# Side-chain swaps in a minibinder against an HTH luxR-type domain-containing protein

The target was an HTH luxR-type domain-containing protein from a Candidatus Yonathbacteria bacterium.

Target sequence: MPHISPRKVNKQVLEKIYKLLFSAVSDRSISKKQQQAAFGELLTPTEKIMLGKRLAAVSMLSQGTSPYRVGKVLQLSETTTAKFQIKLKNGKFSNTSKLSKVLNKGPLQRYIENLFKPLPRYGTSPASLFKK

Starting binder sequence: GPLSPSEETVLRAAAAAALFESQLIDEVEEARESDPDVTDDDIEAARSVARGFFKALLAARANGGNEDAFFDAWSDDPDDDEILDLIEQILRQD

Folding the sequences together gives this model.
Amino acid sequence: MPHISPRKVNKQVLEKIYKLLFSAVSDRSISKKQQQAAFGELLTPTEKIMLGKRLAAVSMLSQGTSPYRVGKVLQLSETTTAKFQIKLKNGKFSNTSKLSKVLNKGPLQRYIENLFKPLPRYGTSPASLFKK
Amino acid sequence: GPLSPSEETVLRAAAAAALFESQLIDEVEEARESDPDVTDDDIEAARSVARGFFKALLAARANGGNEDAFFDAWSDDPDDDEILDLIEQILRQD
């Protein structure tokens, strides 16, 4: 059977692939430790830092912290933090803000820490960003 | 057959997003055990956040790991067409 070019990925193919991946990781045959290790292997060190900075920024902004202070704490430009604040006001982070409140963990620090527990040797873990 | 490097890049981003979603949902379910105000809407919020993370990963990887591309792309309910456009961009890099 001829192979279809990968450049023809459409919405239905993407949905099927994603549903298969989600089912595989949610299956009880993959332990929490294996999931955490796989997650750490699938991201570069820079991507882990970017995830932590973004979650922290949205949490801090939703709690009223100024873009200036967010930028100082997370080492982000004031322009970048202002963009996050605009997105927050426009409802682009309403679900992130909701999750922050639901989990009752202040910033998303503990939440992120649980995702990265098998990788504590990353010196720039997202958790360390919240302490400053 | 074997995956091209760009196909592997997309698949690895999707797998990371699926793992992130699973962990978010697990945390919401744990919170639900002690907080009656936690509902299925919070599960849907977790799914939306994970989709935003998926788009942000694709944007960074489509642009050489660029931090600004990651931050500019992330939102809590990305349009599927935006995700597909980024996938096509990555696949063209082979």
């Amino acid at each position: 059977m001829p192979h279809i070019s990968p450049r023809k990925v459409n919405k239905q193919v993407l949905e099927k692939i994603y549903k298969l991946l989600f089912s595989a990781v949610s299956d009880r045959s993959i332990s929490k430790k294996q999931q955490q290790a796989a997650f750490g292997e699938l991201l570069t060190p820079t991507e882990k830092i970017m995830l932590g900075k973004r979650l922290a920024a949205v949490s801090m902004l939703s709690q009223g912290t100024s873009p200036y202070r967010v930028g100082k704490v997370l080492q982000l430009s004031e322009t970048t933090t202002a963009k996050f604040q605009i997105k927050l006001k426009n409802g682009k982070f309403s679900n992130t803000s909701k999750l922050s409140k639901v989990l009752n963990k202040g910033p998303l620090q503990r939440y992120i820490e649980n995702l990265f527990k098998p990788l504590p040797r990353y010196g720039t873990s997202p958790a360390s960003l919240f302490k400053k | 057959g074997p995956l091209s490097p760009s196909e592997e890049t997309v698949l690895r981003a999707a797998a990371a997003a699926a793992l992130f979603e699973s962990q978010l949902i697990d945390e919401v379910e744990e919170a639900r055990e002690s907080d009656p105000d936690v509902t299925d809407d919070d599960i849907e919020a977790a799914r939306s956040v994970a989709r935003g993370f998926f788009k942000a990963l694709l944007a960074a990887r489509a642009n050489g790991g660029n931090e600004d591309a990651f931050f500019d792309a992330w939102s809590d309910d990305p349009d599927d067409d935006e995700i597909l456009d980024l996938i096509e961009q990555i696949l063209r890099q082979d």

All structures and effects described here were computed rather than measured by experiment.

## Asp76Val

The binder with Asp76Val was expected to bind far less avidly than the starting design, which served as the reference until a mutant surpassed it. In a binder loop, Asp76 had formed a salt bridge with target Arg54 and hydrogen bonds to the backbone of target Ser94, Asn95 and Thr96. A valine side chain can form neither, which probably explained why the mutant could not be placed reliably on the target.

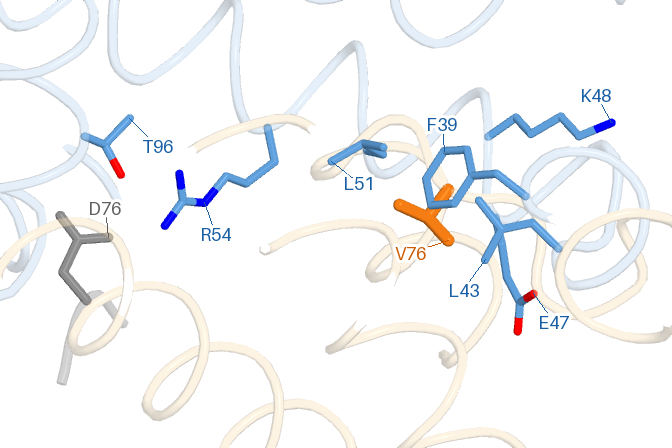
Asp76Val laid onto the reference pose, with the old side chain in gray, the new one in orange and target residues, including Arg54 and Thr96, in blue. In every panel, a dashed line is a polar contact in that particular model; the text goes by what most predictions agree on, which may be fewer bonds.

## Ala18Pro and Glu88Tyr

Together, Ala18Pro and Glu88Tyr appeared detrimental to predicted binding. In helix 1, Pro18 retained alanine's contacts with target Tyr18, Leu21 and Phe22, while Tyr88 in helix 4 gained a hydrogen bond to the backbone of target Asn10. However, the backbone of binder Ala17 lost its hydrogen bond to target Tyr18. Proline may have strained the helix, although the two effects could not be separated.

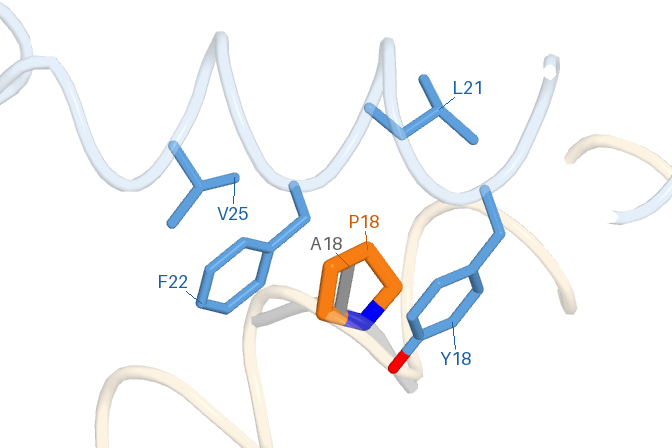
Ala18Pro beside target Tyr18, Leu21, Phe22 and Val25.

## Ala46Leu and Asp80Arg

What Ala46Leu and Asp80Arg did, basically, was reduce predicted binding sharply, leaving no trustworthy model of the complex. Ala46 in helix 2 had rested against target Leu99, and Asp80 in helix 4 had paired with target Lys11. Crowding by the larger leucine or repulsion between arginine and lysine could have been responsible.

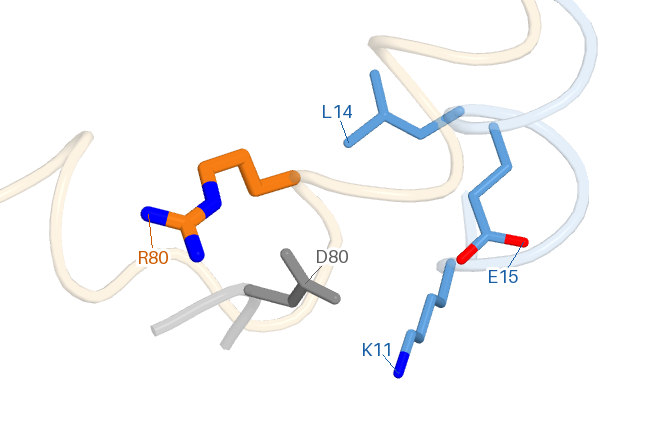
Asp80Arg laid onto the reference pose near target Lys11, Leu14 and Glu15.

## Glu21Asp

The Glu21Asp mutant was predicted to bind less avidly than the reference. Glu21 in helix 1 had hydrogen-bonded to target Tyr18 and lain against target Phe22, whereas aspartate only grazed target Leu21. Binder Ala17 and Ala18 also lost their hold on target Tyr18. Since the charge was unchanged, the likely cause was a reach shorter by one methylene group.

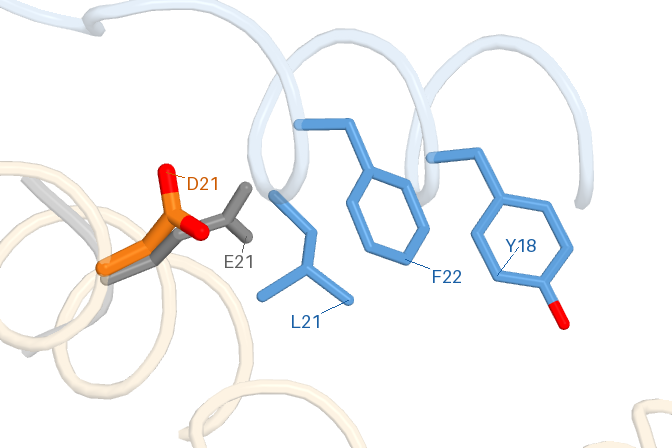
Glu21Asp with target Tyr18, Leu21 and Phe22.

## Ala14Ile and Glu21Asn

The helix 1 swaps Ala14Ile and Glu21Asn appeared inconsequential for modelled binding and were not kept. Ala14 had scarcely reached the target, but isoleucine settled against its Ile17, Leu20 and Leu21. Asn21 stayed against target Phe22 and exchanged the hydrogen bond to target Tyr18 for one to the backbone of target Leu21. The added nonpolar contact may have offset the losses around Tyr18.

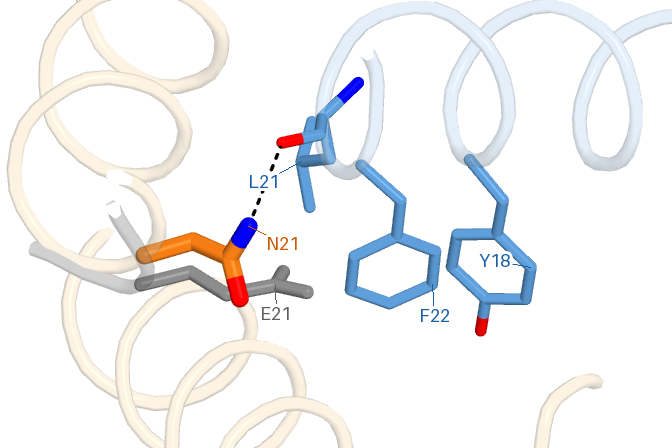
Glu21Asn with target Tyr18, Leu21 and Phe22.

## Phe20Met and Arg61Phe

The computed effect of Phe20Met with Arg61Phe was a large reduction in binding. Phe20 in helix 1 had lain against target Phe39 and Leu51, while methionine met target Tyr111 instead. Arg61 in helix 2 had formed a salt bridge with target Glu47 and a hydrogen bond to the backbone of target Leu42. Phenylalanine merely leaned on that glutamate. Either the lost aromatic packing or the lost polar bonds could have been costly.

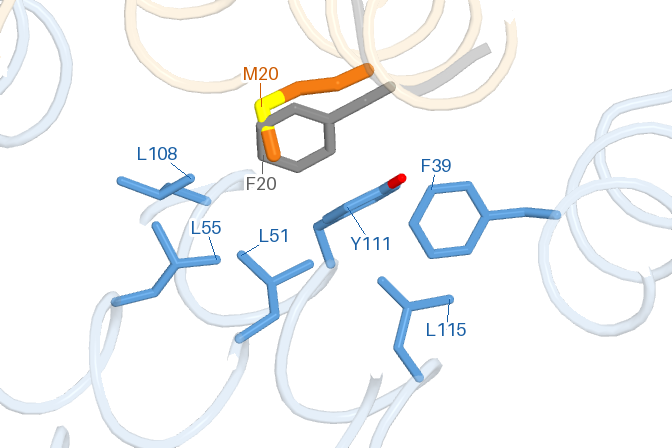
Phe20Met among target Phe39, Leu51, Leu55 and Tyr111.

## Leu84Phe

The binder with Leu84Phe was expected to bind less avidly than the reference. On helix 4, phenylalanine preserved leucine's contacts with target Lys11 and Leu14 and added target Asn10, but nearby binder Asp80 lost both its packing and its salt bridge with Lys11. The bulkier ring may thus have gained contact at a neighbor's expense.

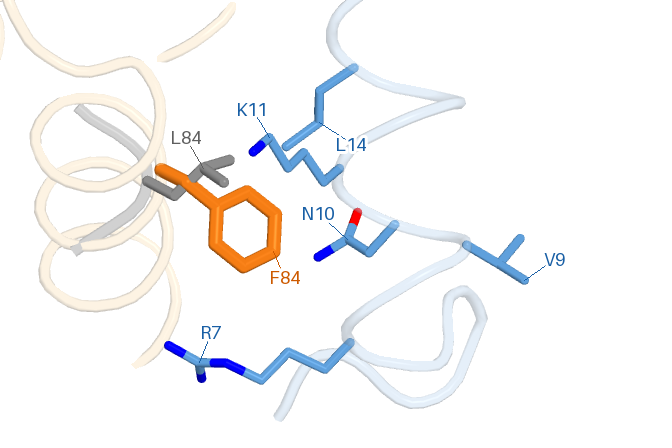
Leu84Phe beside target Asn10, Lys11 and Leu14.

## Leu19Arg and Phe54Ile

Leu19Arg with Phe54Ile appeared highly detrimental to predicted binding. Leu19 in helix 1 had nestled among target Val25, Gln35, Ala38 and Phe39, and arginine retained only the last two. In helix 2, Ile54 reached target Leu21 where phenylalanine had made no consistent contact, while binder Ala17 and Ala18 parted from target Tyr18. A charge in a largely nonpolar pocket was a plausible cause, though it was not tested alone.

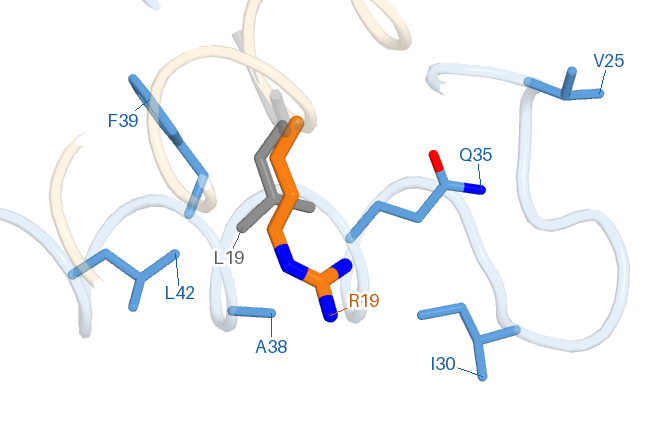
Leu19Arg among target Val25, Gln35, Ala38 and Phe39.

## Glu21Ile and Ala31Trp

In essence, Glu21Ile and Ala31Trp, both in helix 1, reduced modelled binding. Tryptophan lay against target Val102 and Lys105, where alanine had only brushed the valine. Ile21 still touched target Phe22 but could not hydrogen-bond to target Tyr18, which also lost its contacts with binder Ala17 and Ala18. The new packing apparently did not compensate.

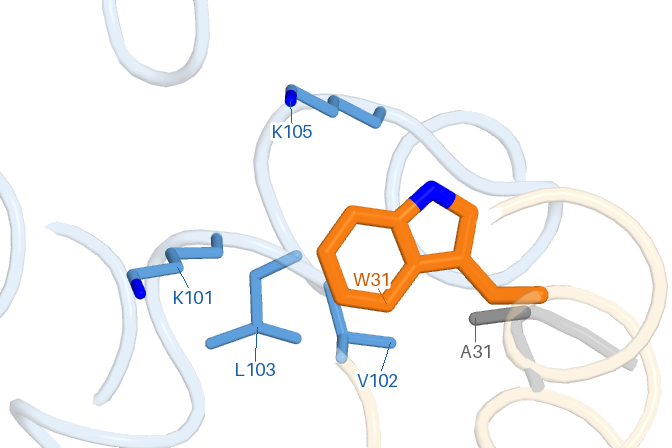
Ala31Trp near target Val102 and Lys105.

## Glu88Gln

The Glu88Gln mutant was predicted to bind less avidly than the reference. Glu88 in helix 4 had only skimmed target Arg7, Lys8 and Val9, and glutamine made no lasting contact. Removing a negative charge may have weakened a longer-range attraction to this basic stretch. Helix 1 of the binder also lost contacts with target Tyr18, which the local change did not explain.

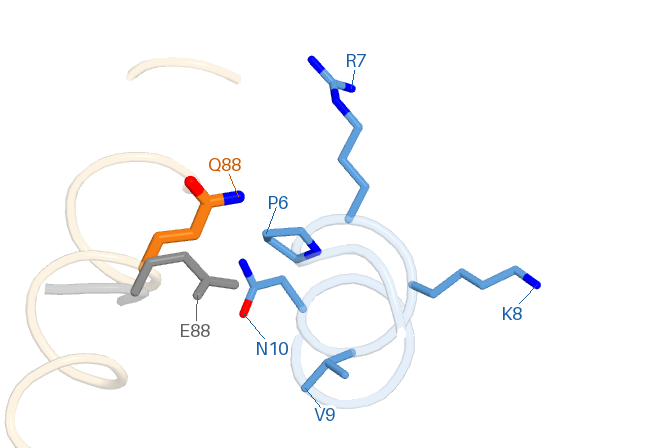
Glu88Gln near target Arg7, Lys8 and Val9.

## Ala73Pro

Ala73Pro appeared inconsequential for computed binding, so the starting design remained the reference. At this helix 3 position, alanine and proline alike made only glancing contact with target Lys87. Changes elsewhere seemed to balance: binder Glu67 lost its salt bridge with target Lys53, for example, while binder Ala16 gained contact with target Leu43.

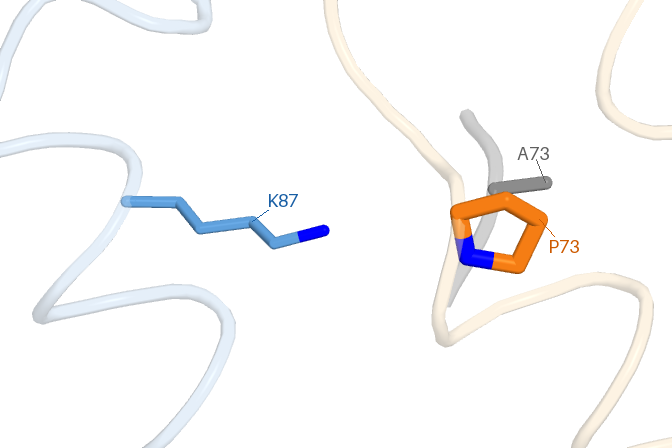
Ala73Pro beside target Lys87.

## Ser75Glu

What Ser75Glu did, basically, was boost predicted binding, and this mutant became the reference. The loop residue rested against target Lys92 before and after the swap, and binder Trp74 lost a backbone hydrogen bond to target Lys87, so the contacts did not explain the gain. An acid may have suited the nearby positive charges even without a new salt bridge.

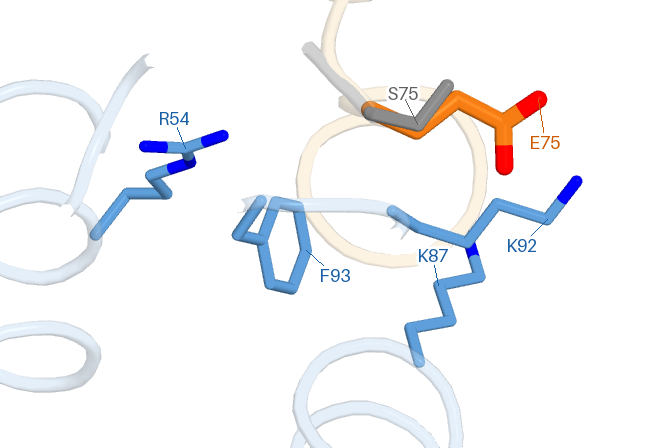
Ser75Glu with target Arg54, Lys87, Lys92 and Phe93.

## Phe20Val and Trp74Leu

The binder with Phe20Val and Trp74Leu was expected to bind less avidly than the new reference. Val20 kept target Phe39 but no longer reached target Leu51. In the loop, Leu74 also gave up Leu51, while retaining target Arg54 and gaining target Phe84 and Phe93. Replacing two aromatic side chains with smaller ones probably left the surface around Leu51 poorly covered.

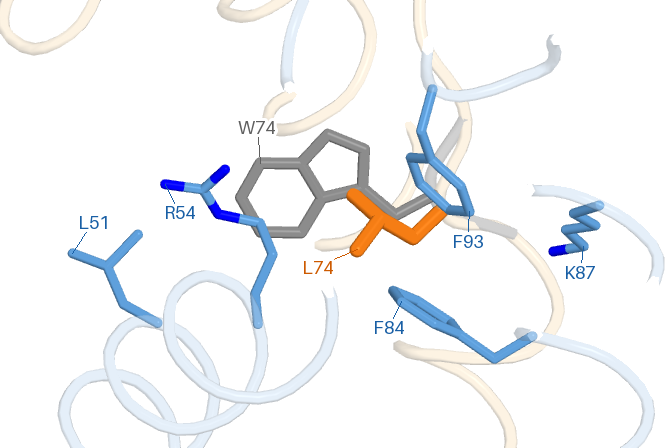
Trp74Leu among target Leu51, Arg54, Phe84 and Phe93.

## Phe53Tyr and Ile83Met

Phe53Tyr with Ile83Met appeared severely detrimental to modelled binding. In helix 2, tyrosine touched target Phe39, Leu43 and Leu51 just as phenylalanine had. In helix 4, Met83 lost isoleucine's faint contact with target Leu14, and Asp80 lost its salt bridge with target Lys11. Burying a hydroxyl without a partner could account for so large a penalty, but a contribution from methionine could not be excluded.

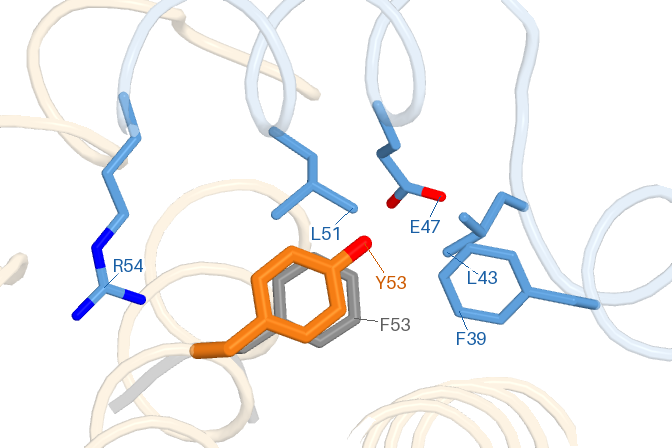
Phe53Tyr among target Phe39, Leu43 and Leu51.

## Leu19Tyr and Phe71Asp

The net effect of Leu19Tyr and Phe71Asp was to boost predicted binding, and both joined Ser75Glu in the reference. Tyr19 kept all of leucine's partners and also reached target Leu42. In helix 3, Phe71 had spread across target Met50, Lys53, Arg54, Leu76, Thr80 and Phe84. Aspartate surrendered most of that packing but formed a salt bridge with Arg54, to which binder Glu67 also switched from Lys53. A fuller pocket, better charge pairing or both may have produced the gain.

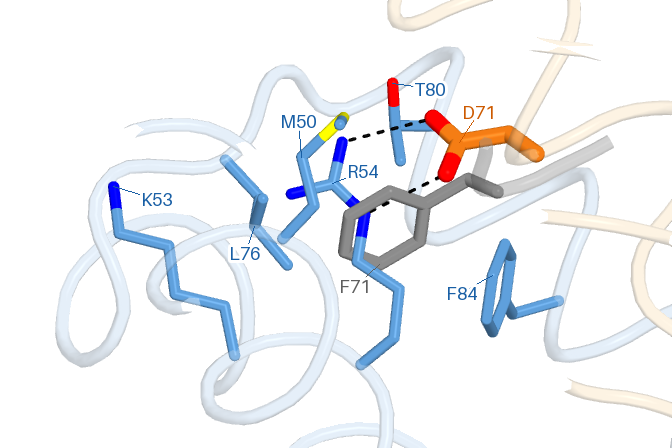
Phe71Asp with target Met50, Lys53, Arg54 and Phe84.

## Asp80Phe

The Asp80Phe mutant was predicted to bind about as avidly as the reference and was not carried forward. Aspartate had paired with target Lys11 but also sat near the like charge of target Glu15. Phenylalanine lay against both and against target Leu14. Added packing and relief from repulsion plausibly made up for the missing salt bridge.

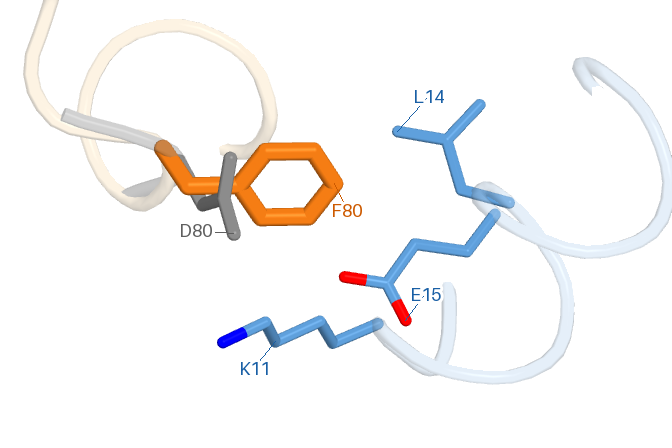
Asp80Phe beside target Lys11, Leu14 and Glu15.

## Phe20Ile and Leu84Arg

Phe20Ile with Leu84Arg appeared detrimental to computed binding. In the reference, Phe20 spanned target Phe39, Leu51, Leu55 and Tyr111, of which isoleucine reached only the first. Leu84 had covered target Val9, Asn10, Lys11 and Leu14, whereas arginine hardly touched the lysine and may have been repelled by it. Both swaps removed packing, so neither could be blamed alone.

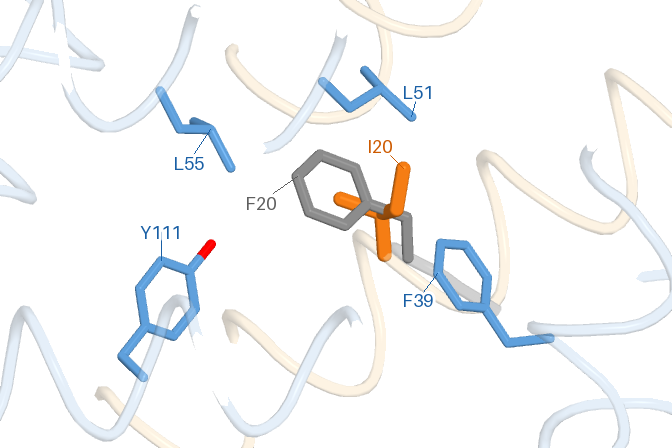
Phe20Ile among target Phe39, Leu51, Leu55 and Tyr111.

## Asp42Leu

Asp42Leu essentially left predicted binding as it was, and the reference stood. In helix 2, aspartate had formed a salt bridge with target Lys98 and touched target Val102. Leucine lay against both and added target Leu99, apparently trading a charge pair for nonpolar contact of similar value.

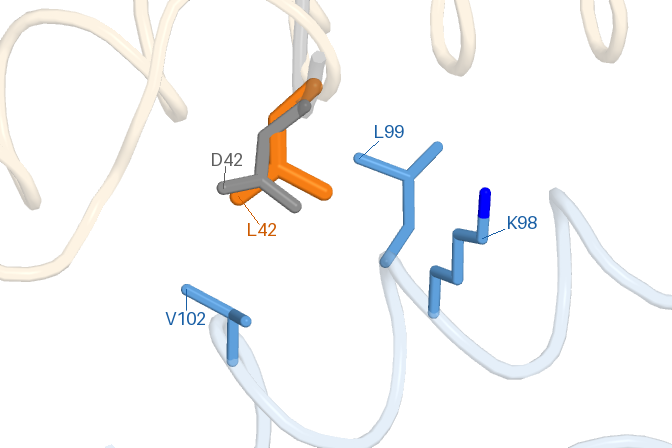
Asp42Leu beside target Lys98, Leu99 and Val102.

## Asp80Gln

The binder with Asp80Gln was expected to bind less avidly than the reference. Glutamine lost the salt bridge and packing with target Lys11 and only grazed target Glu15, while binder Ala17 and Ala18 lost contact with target Tyr18. Unlike phenylalanine at this position, glutamine seemed to offer nothing in exchange for the charge pair.

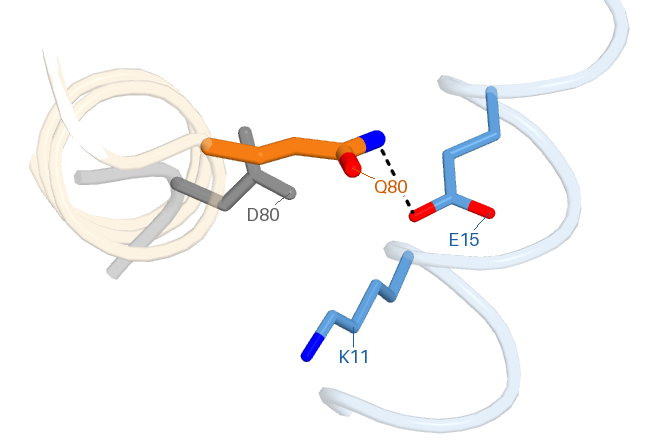
Asp80Gln near target Lys11 and Glu15.

## Leu19Tyr, Phe71Asp and Ser75Glu together

The best design carried Leu19Tyr, Phe71Asp and Ser75Glu, and was predicted to bind far better than the starting design, with a confidently modelled interface.

Final binder sequence: GPLSPSEETVLRAAAAAAYFESQLIDEVEEARESDPDVTDDDIEAARSVARGFFKALLAARANGGNEDAFDDAWEDDPDDDEILDLIEQILRQD

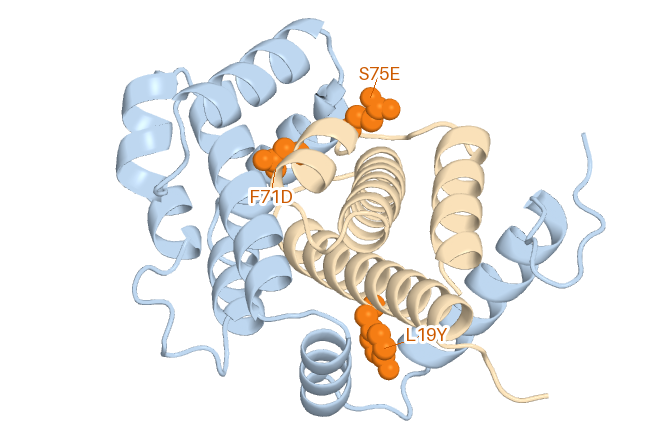
The whole final complex, with the target in pale blue, the binder in pale orange and the side chains from Leu19Tyr, Phe71Asp and Ser75Glu as orange spheres.

The predictions favored aromatic side chains over the target's nonpolar surface around Phe39, Leu42, Leu43 and Leu51: tyrosine at binder position 19, phenylalanine at 20 and 53, and tryptophan at 74. They also favored acids at binder positions 71 and 75, near target Arg54, Lys87 and Lys92, and Arg61 opposite target Glu47. Except at position 75, these preferences were inferred from paired swaps.

Single swaps supported keeping binder Asp76 for its hydrogen bonds to the target backbone, Glu21 for its reach to target Tyr18, Leu84 for its fit against target Leu14, and Glu88 probably for its charge. Binder positions 42 and 80 accepted either an acid or a hydrophobic side chain that packed in its place.

The predictions disfavored valine at binder position 76, aspartate at 21, phenylalanine at 84 and glutamine at 80 or 88. They also went against paired mutants that removed the ring at 20, added a hydroxyl at 53, put proline at 18, or placed arginine in the nonpolar pocket at 19 or beside target Lys11 at 80 or 84.